Side-chain replacements in a minibinder against a CS domain protein

The target was a CS domain-containing protein from Euthyneura, possibly a single domain of it, with the sequence: MAEAAVEPDYAADERAKEGYVRLRVKIGGLKVKSPGIFNRILHKHPHPEGKNAEIEVPTFHDKGFELNVRGGTAGEMKGAHYSFKILQLPFDIEADDCYITAEDGWINMFLKKTDVNQSWEKHIRDNALETASMD

Its site comprised an acidic stretch near the amino terminus, neighboring strands bearing basic and aromatic side chains, and a helix near the carboxyl terminus. All structures and binding effects were predicted by computation, and none was measured.

The starting binder, the first parent sequence, had 75 residues: SKLTPEELEDNVEFAIEFLASDPGAAEEVEVEMARRIASGKAKPPKSPKERERLQYQILRGLGVFLHRLDRRRRQ

This is the structural model for those sequences.
């Protein structure tokens, strides 16, 4: 059976962390270990619970990102593949300062704005975070 | 852009899932709902479904965009 990648639902806001755009990405069935305080401060890559899933280290660059989450050998996500990418964001991000966190059912992606004073609100409200070949 | 009734219900469902997973957002929505009802800008909801739709509308007003998968992408 083909494992076609599915684009996850997400919510976007600029309120969760100053200077960042947060994308809350819905990953149904995801179970993760709670991070310790140092892992949260250092933004360490999240760890799925047991063999539930595989969360690939995201790639970030100055105008985009790619995230892949695959179901593991056990659990509710078996056989699943979520692929979430934006080829051209409306404004630049600082790739080295972007990171993700995870919790049951969700991945939070934090995009550090190169220009922290640039509001992305219009693009967020208009569902226009992807600007490559939109029309 | 205009939402079909099905797209609206999908967005409402996603918004409720989002609020269940984000206590800070849930608190903000509850505060704003009470404020709108007290000022007369919203009527108290008469059913759980009316409440959910009001919550969705408030989330949009707070600057949270809720993306739903476009069904046509799965064709």
């Amino acid at each position: 059976m083909a494992e076609a990648a599915v684009e996850p639902d997400y919510a976007a806001d600029e309120r969760a962390k100053e200077g960042y755009v947060r994308l809350r990405v819905k990953i149904g069935g995801l179970k993760v270990k709670s991070p310790g305080i140092f892992n949260r401060i250092l933004h360490k890559h999240p760890h799925p619970e047991g063999k539930n899933a595989e969360i690939e280290v995201p790639t970030f660059h100055d105008k985009g990102f790619e995230l892949n989450v695959r179901g593991g050998t056990a659990g509710e996500m078996k056989g699943a593949h979520y692929s979430f990418k934006i080829l051209q964001l409306p404004f630049d991000i600082e790739a080295d300062d972007c990171y993700i966190t995870a919790e049951d059912g969700w991945i939070n992606m934090f995009l550090k704005k190169t220009d922290v004073n640039q509001s992305w609100e219009k693009h967020i409200r208009d569902n226009a975070l992807e600007t490559a070949s939109m029309d | 852009s205009k939402l079909t009734p099905e797209e609206l219900e999908d967005n409402v469902e996603f918004a409720i899932e989002f609020l269940a997973s984000d206590p800070g957002a849930a608190e903000e929505v509850e505060v704003e709902m009470a404020r709108r009802i007290a000022s007369g800008k919203a009527k108290p909801p008469k059913s759980p479904k009316e409440r959910e739709r009001l919550q969705y509308q408030i989330l949009r007003g707070l600057g949270v965009f809720l993306h739903r998968l476009d069904r046509r992408r799965r064709q």

The first variant had glutamine in place of binder Asp22, which formed salt bridges with target Arg22 and Arg24, and histidine in place of Leu69, which touched target Glu7 and Asp9. The pair was a large predicted loss for binding. No reliable complex emerged, so lost charge pairing was only one possible cause.

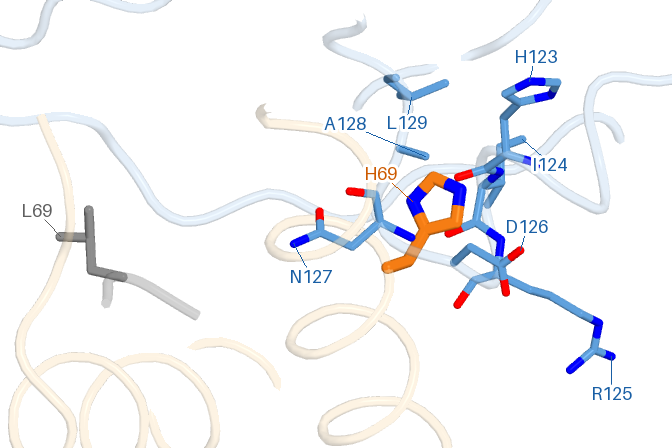
Histidine in place of binder Leu69, overlaid on the parent pose near target Arg125 and Asn127, with the old side chain gray, the new one orange and target residues blue. These views use one predicted model apiece and draw its polar contacts as dashes; the text goes by what most predictions agree on, which may be fewer bonds.

Next came tryptophan in place of binder Gly63, which grazed target Ala12 and Asp13, and serine in place of Arg73, which grazed target Glu7. Per the model, these probably lowered affinity sharply. The binder could not be placed with confidence, perhaps because the loop needed glycine's small size or flexibility.

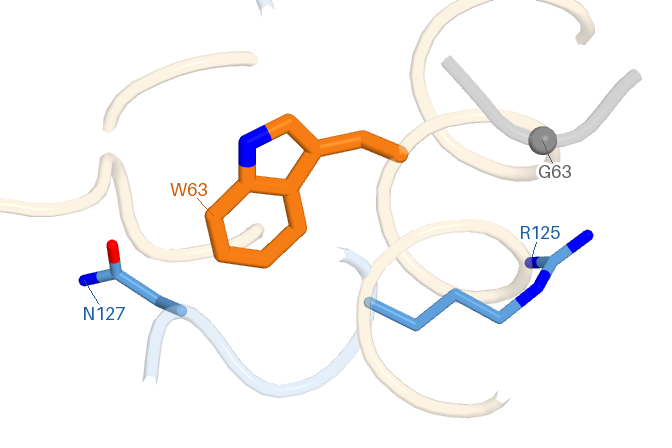
Tryptophan in place of binder Gly63, overlaid near target Arg125 and Asn127.

In the binder's first helix, isoleucine was put in place of Phe18 and alanine in place of Ser21. The ring had rested on target Ala11, Arg24 and Trp106, and the serine had hydrogen-bonded to the latter two. The target was predicted to be engaged far worse than by the parent sequence. No clear binding mode remained, plausibly for want of the ring, the hydroxyl or both.

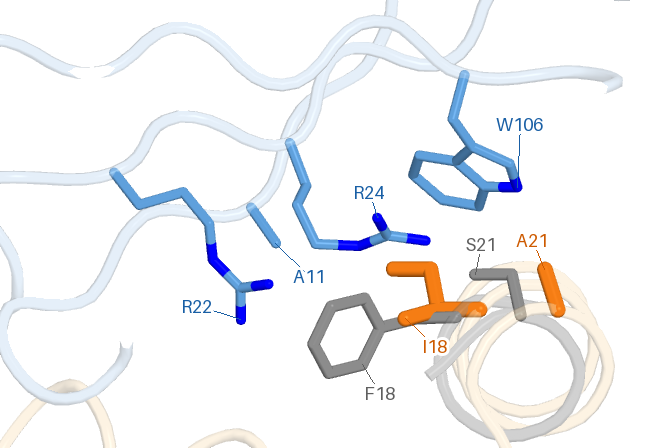
Binder Ile18 and Ala21, overlaid near target Ala11, Arg24 and Trp106.

Binder Gly61, in the third helix, had no steady target contact. The variant with phenylalanine in its place showed greatly reduced predicted binding. Its placement was uncertain, and the ring may have disturbed the end of the helix.

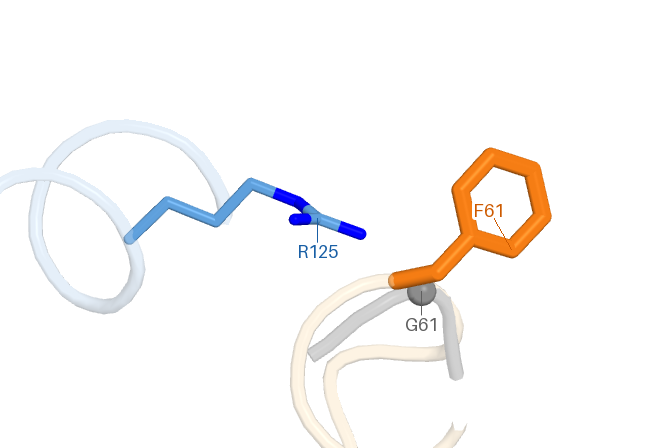
Phenylalanine in place of binder Gly61, overlaid near target Arg125.

Tyrosine in place of binder His67, which paired with the backbone of target Tyr10 and hydrogen-bonded to target Asn127, came with arginine in place of Leu69, which lay against target Glu7. Together they were a heavy computed loss for binding. Without a dependable structure, neither could be singled out.

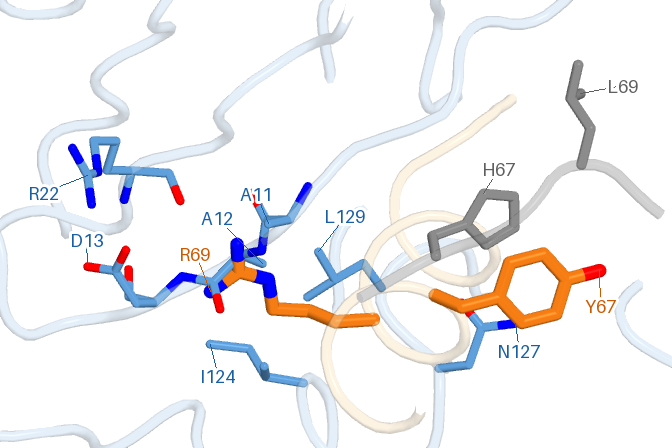
Binder Tyr67 and Arg69, overlaid near target Ala12, Ile124 and Asn127.

Another variant had glutamine in place of binder Ile16 and tyrosine in place of Arg71, neither of which steadily touched the target. Per the model, the pair probably boosted affinity greatly, and it was carried forward. The new residues made no steady contact either. Binder Phe65 gained contact with target Glu121, while the salt bridge to target Arg24 and the hydrogen bond to target Asn127 disappeared. These shifts did not explain the gain.

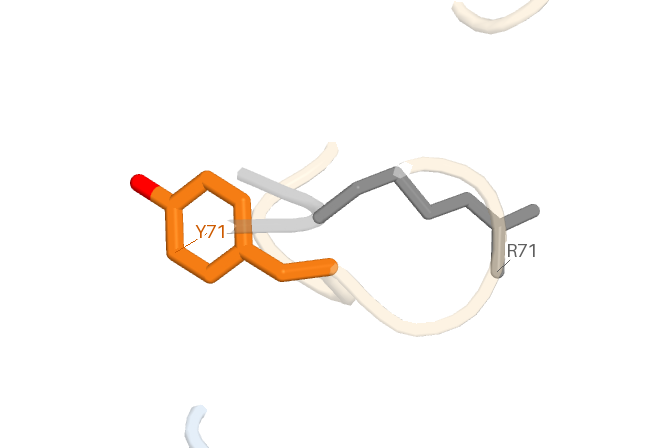
Tyrosine in place of binder Arg71, with no target residue near enough to draw.

Binder Leu66, in the strand, rested on target Ala11. With tryptophan in its place, the modelled target was engaged far worse than by the parent sequence. The indole only brushed target Tyr10, and neighboring contacts shifted, suggesting that it was too bulky to lie where leucine had.

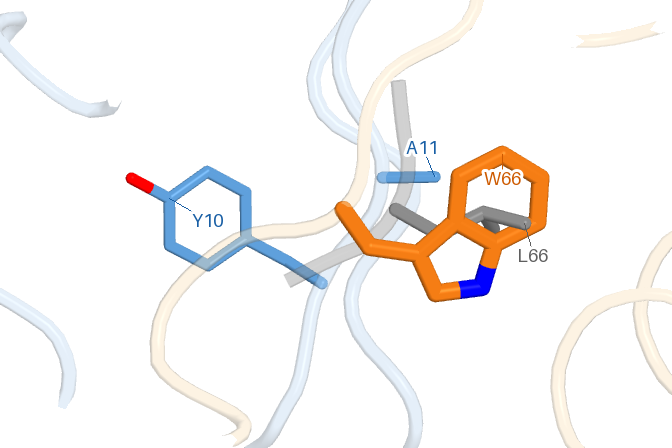
Tryptophan in place of binder Leu66, beside target Tyr10 and Ala11.

Methionine in place of binder Asp22, now only grazing target Arg22 and Arg24, was combined with histidine in place of Phe65, which paired with the backbone of target Ala12 and lay against target Glu121, Ile124 and Arg125. This variant showed improved predicted binding and became the parent sequence. Methionine settled against target Arg24, while histidine kept the old ring's contacts and added a hydrogen bond to target Glu121. Either might have outweighed the contacts with target Trp106 that binder Phe18 and Ser21 gave up.

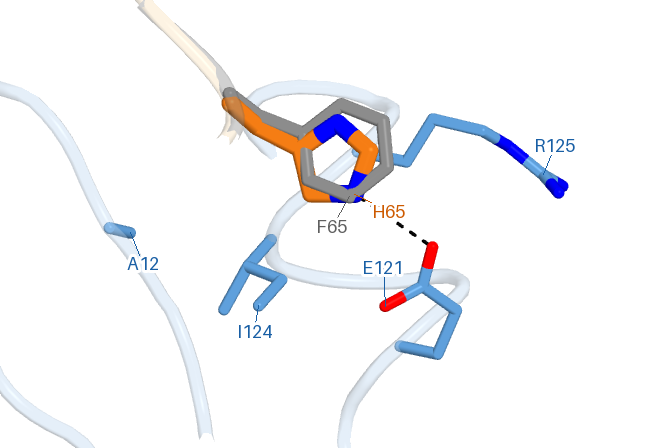
Histidine in place of binder Phe65, beside target Ala12, Glu121, Ile124 and Arg125.

Serine was then put in place of both binder Glu17, which lightly touched target Lys26 and Trp106, and Gly63, which skimmed target Ala12 to Glu14, Glu121 and Ile124. The result was a large predicted loss for binding. No trustworthy complex formed, and even a small side chain at binder position 63 may have been too much.

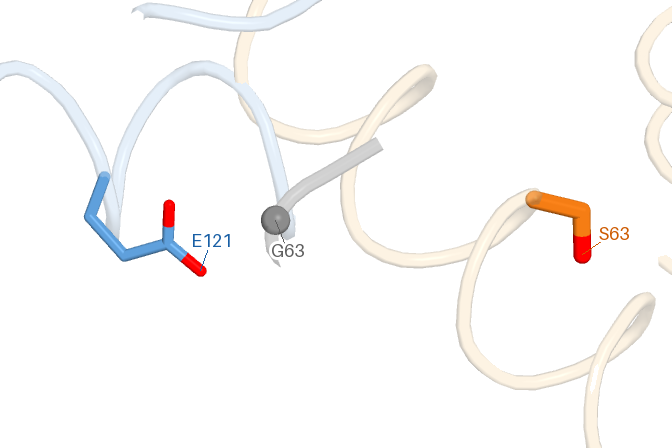
Serine in place of binder Gly63, overlaid near target Glu121.

Binder Phe14 lay against target Asp9, Tyr10, Lys26 and Trp106, and binder Arg68 formed a salt bridge with that aspartate. Per the model, aspartate in place of Phe14 with glutamine in place of Arg68 probably lowered affinity steeply. The binder found no settled position, possibly because the pair removed aromatic packing and made it more negative beside an acidic stretch.

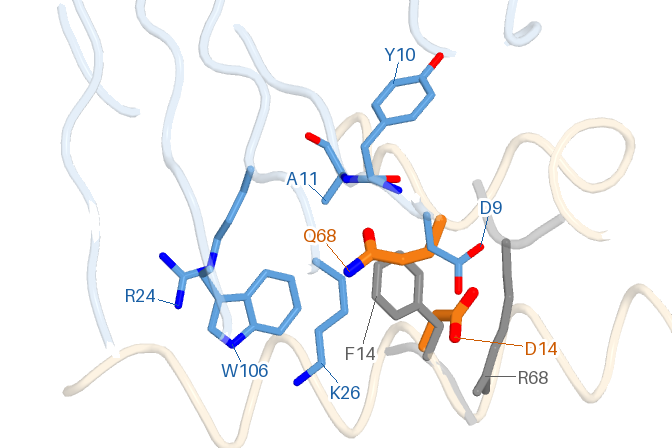
Binder Asp14 and Gln68, overlaid near target Asp9, Tyr10, Lys26 and Trp106.

Tyrosine in place of binder Gly63, with its glancing contacts, accompanied glutamate in place of Arg74, then salt-bridged to target Asp9. Predicted engagement was far worse than for the parent sequence. The complex was poorly defined, and both loop crowding and charge repulsion were plausible causes.

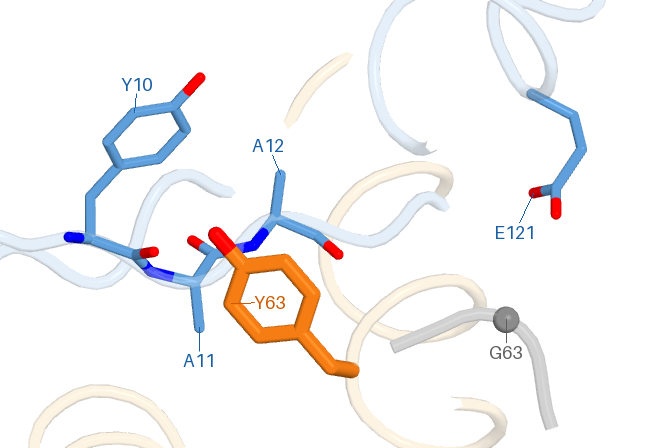
Tyrosine in place of binder Gly63, overlaid near target Ala12 and Glu121.

A further variant had tyrosine in place of binder Leu66 and phenylalanine in place of Leu69, which had rested on target Ala11 and Glu7 respectively. It showed much reduced computed binding. Both contacts survived, and the phenylalanine also reached target Pro8, but binder His65 lost its packing against target Glu121 and binder Arg74 its salt bridge. The larger rings may have displaced the strand.

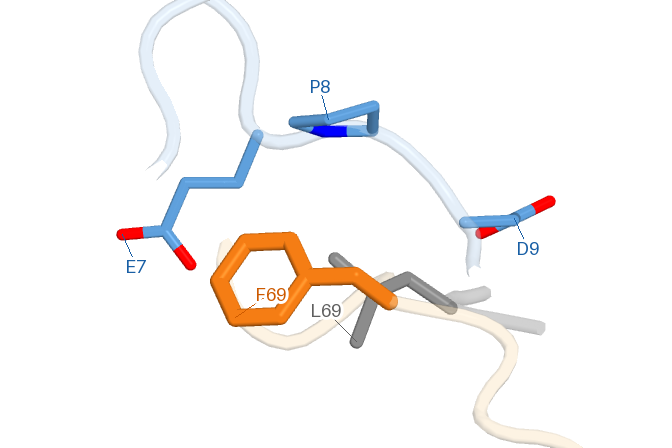
Phenylalanine in place of binder Leu69, beside target Glu7, Pro8 and Asp9.

Tyrosine in place of binder Leu62, whose backbone hydrogen-bonded to target Arg15, was paired with glutamate in place of Arg68, the partner of target Asp9. This was a severe predicted loss for binding. No reliable arrangement was found, and turning a salt bridge into a repulsion may have contributed.

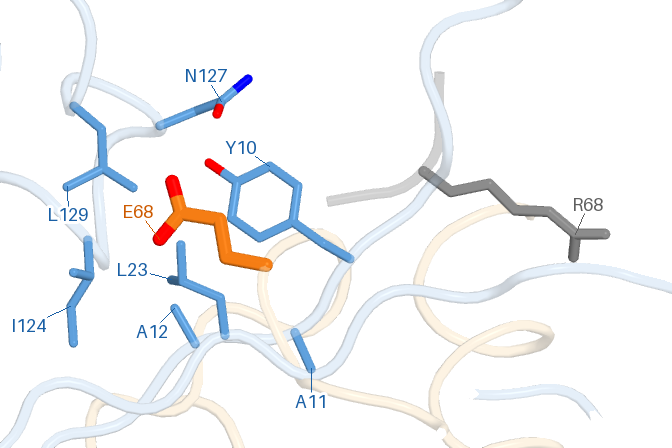
Glutamate in place of binder Arg68, overlaid near target Tyr10, Ile124 and Asn127.

Binder Glu28 formed a salt bridge with target Arg15, while binder Val64 grazed target Ala12, Asp13 and Arg15. Per the model, phenylalanine in place of Glu28 with leucine in place of Val64 probably lowered affinity greatly. Leucine lay against target Asp13, but phenylalanine found no steady partner, suggesting that the lost salt bridge mattered.

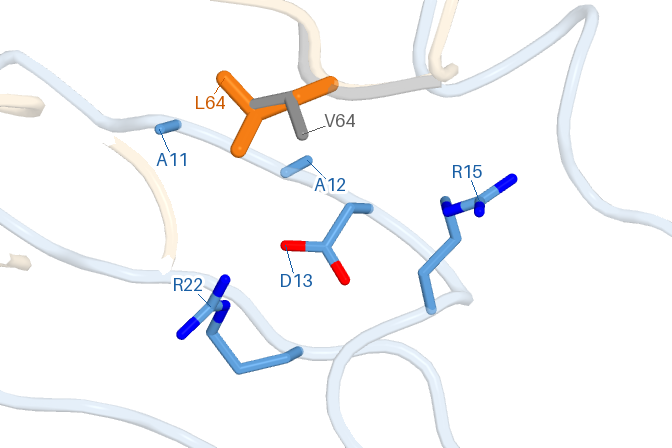
Leucine in place of binder Val64, beside target Ala12, Asp13 and Arg15.

Binder His65 lay against the target helix and hydrogen-bonded to its Glu121. With phenylalanine back in its place, the target was predicted to be engaged far worse than by the parent sequence. No convincing complex remained. This single replacement showed the value of histidine alongside binder Met22, probably through a hydrogen bond that phenylalanine could not make.

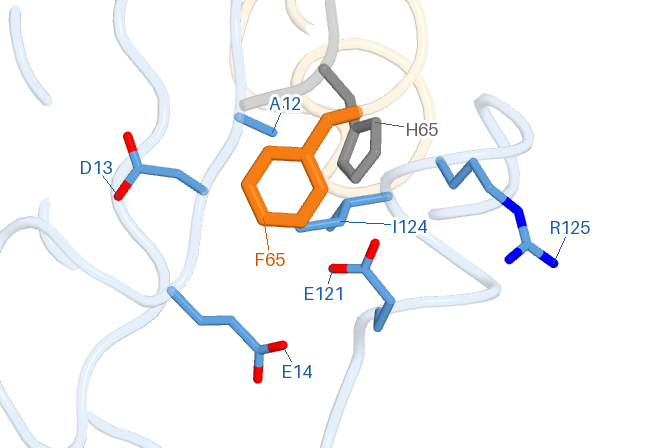
Phenylalanine in place of binder His65, overlaid near target Glu121, Ile124 and Arg125.

The variant with proline in place of binder Leu66, which rested on target Ala11, showed improved predicted binding and became the parent sequence. Proline only brushed target Tyr10 and Ala11, but binder Phe14 now reached that alanine, and binder Val64 settled against target Asp13 and Arg15. The compact ring may have steadied the backbone and let its neighbors approach, as aromatic rings had not.

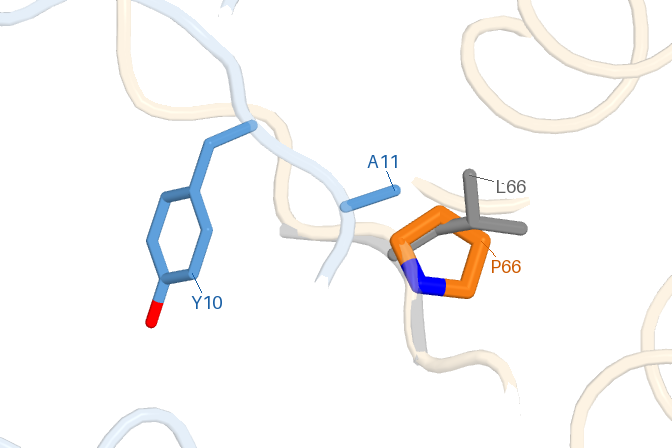
Proline in place of binder Leu66, beside target Tyr10 and Ala11.

Lysine in place of binder Phe14, which touched target Asp9 to Ala11, Lys26 and Trp106, came with glutamate in place of Met22, which lay on target Arg24. They were a large computed loss for binding, leaving the complex unresolved. Since an acid had earlier been tolerated at binder position 22, the missing ring was the likelier cause.

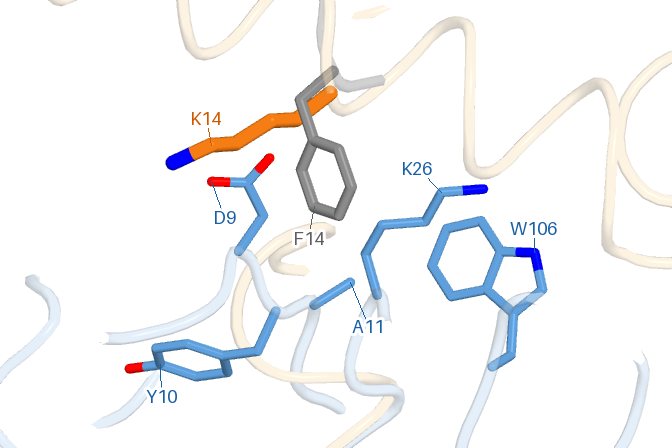
Lysine in place of binder Phe14, overlaid near target Tyr10, Lys26 and Trp106.

Leucine in place of binder Val64, which lay against target Asp13 and Arg15, was joined by glutamine in place of His65, the partner of target Glu121. Per the model, these probably lowered affinity sharply. Leucine kept valine's contacts, whereas glutamine lost hold of the glutamate. That loss was a plausible cause, although leucine was never tested alone.

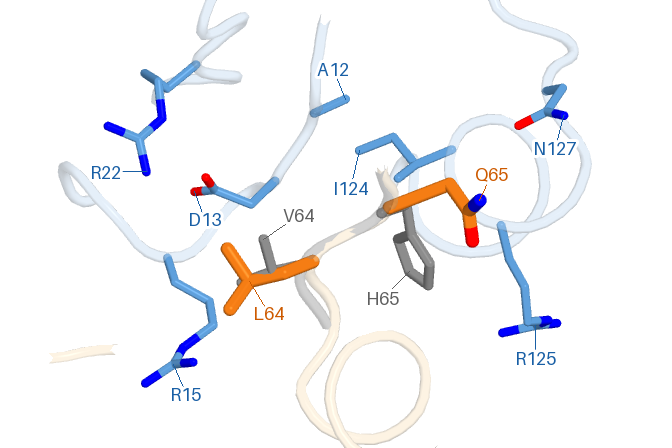
Binder Gln65 and Leu64, beside target Asp13, Arg15, Ile124 and Arg125.

Binder Ser21 hydrogen-bonded to target Arg24 through both backbone and side chain, and touched target Trp106. With proline in its place, modelled engagement was far worse than for the parent sequence. Proline still met the tryptophan but no longer bonded to the arginine, presumably because it lacked a hydroxyl and strained the helix.

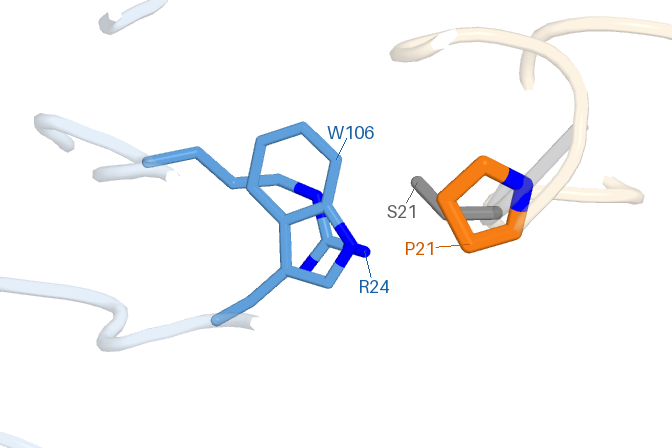
Proline in place of binder Ser21, beside target Arg24 and Trp106.

The best design carried Gln16, Met22, His65, Pro66 and Tyr71, and was predicted to bind far better than the start, with a confidently modelled interface. Its sequence was: SKLTPEELEDNVEFAQEFLASMPGAAEEVEVEMARRIASGKAKPPKSPKERERLQYQILRGLGVHPHRLDYRRRQ

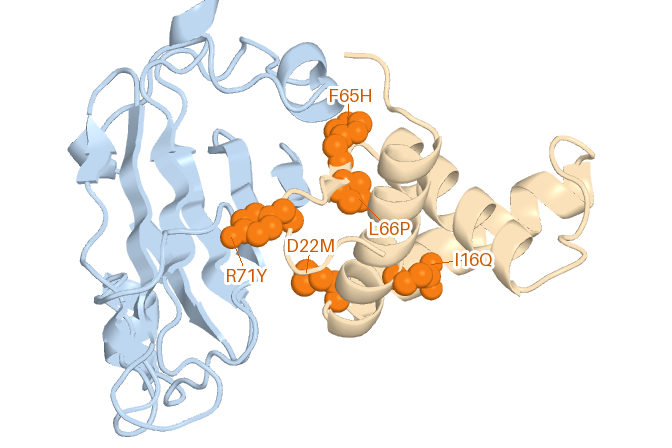
The final complex, with the target pale blue, the binder pale orange and side chains differing from the start as orange spheres.

The predictions favored a binder strand paired with the backbone of target Tyr10 and Ala12. Along it, they preferred histidine at binder position 65, offering both a ring and a hydrogen bond to target Glu121, and compact proline at 66, with His67 retained. In the binder's first helix, they favored aromatic rings at 14 and 18 over the target strands, and a small hydroxyl side chain at 21 for target Arg24. Binder Glu28 and Arg68 complemented target Arg15 and Asp9, although these charges, like the two rings, were altered only in double replacements. Binder Gln16 and Tyr71 were favored as a pair for unclear reasons, and the contribution of Met22 was never isolated.

The predictions disfavored phenylalanine at binder positions 61 and 65, large aromatic rings at 66 and proline at 21. They also went against every variant that replaced binder Gly63 or Leu69, or put a charge at position 14.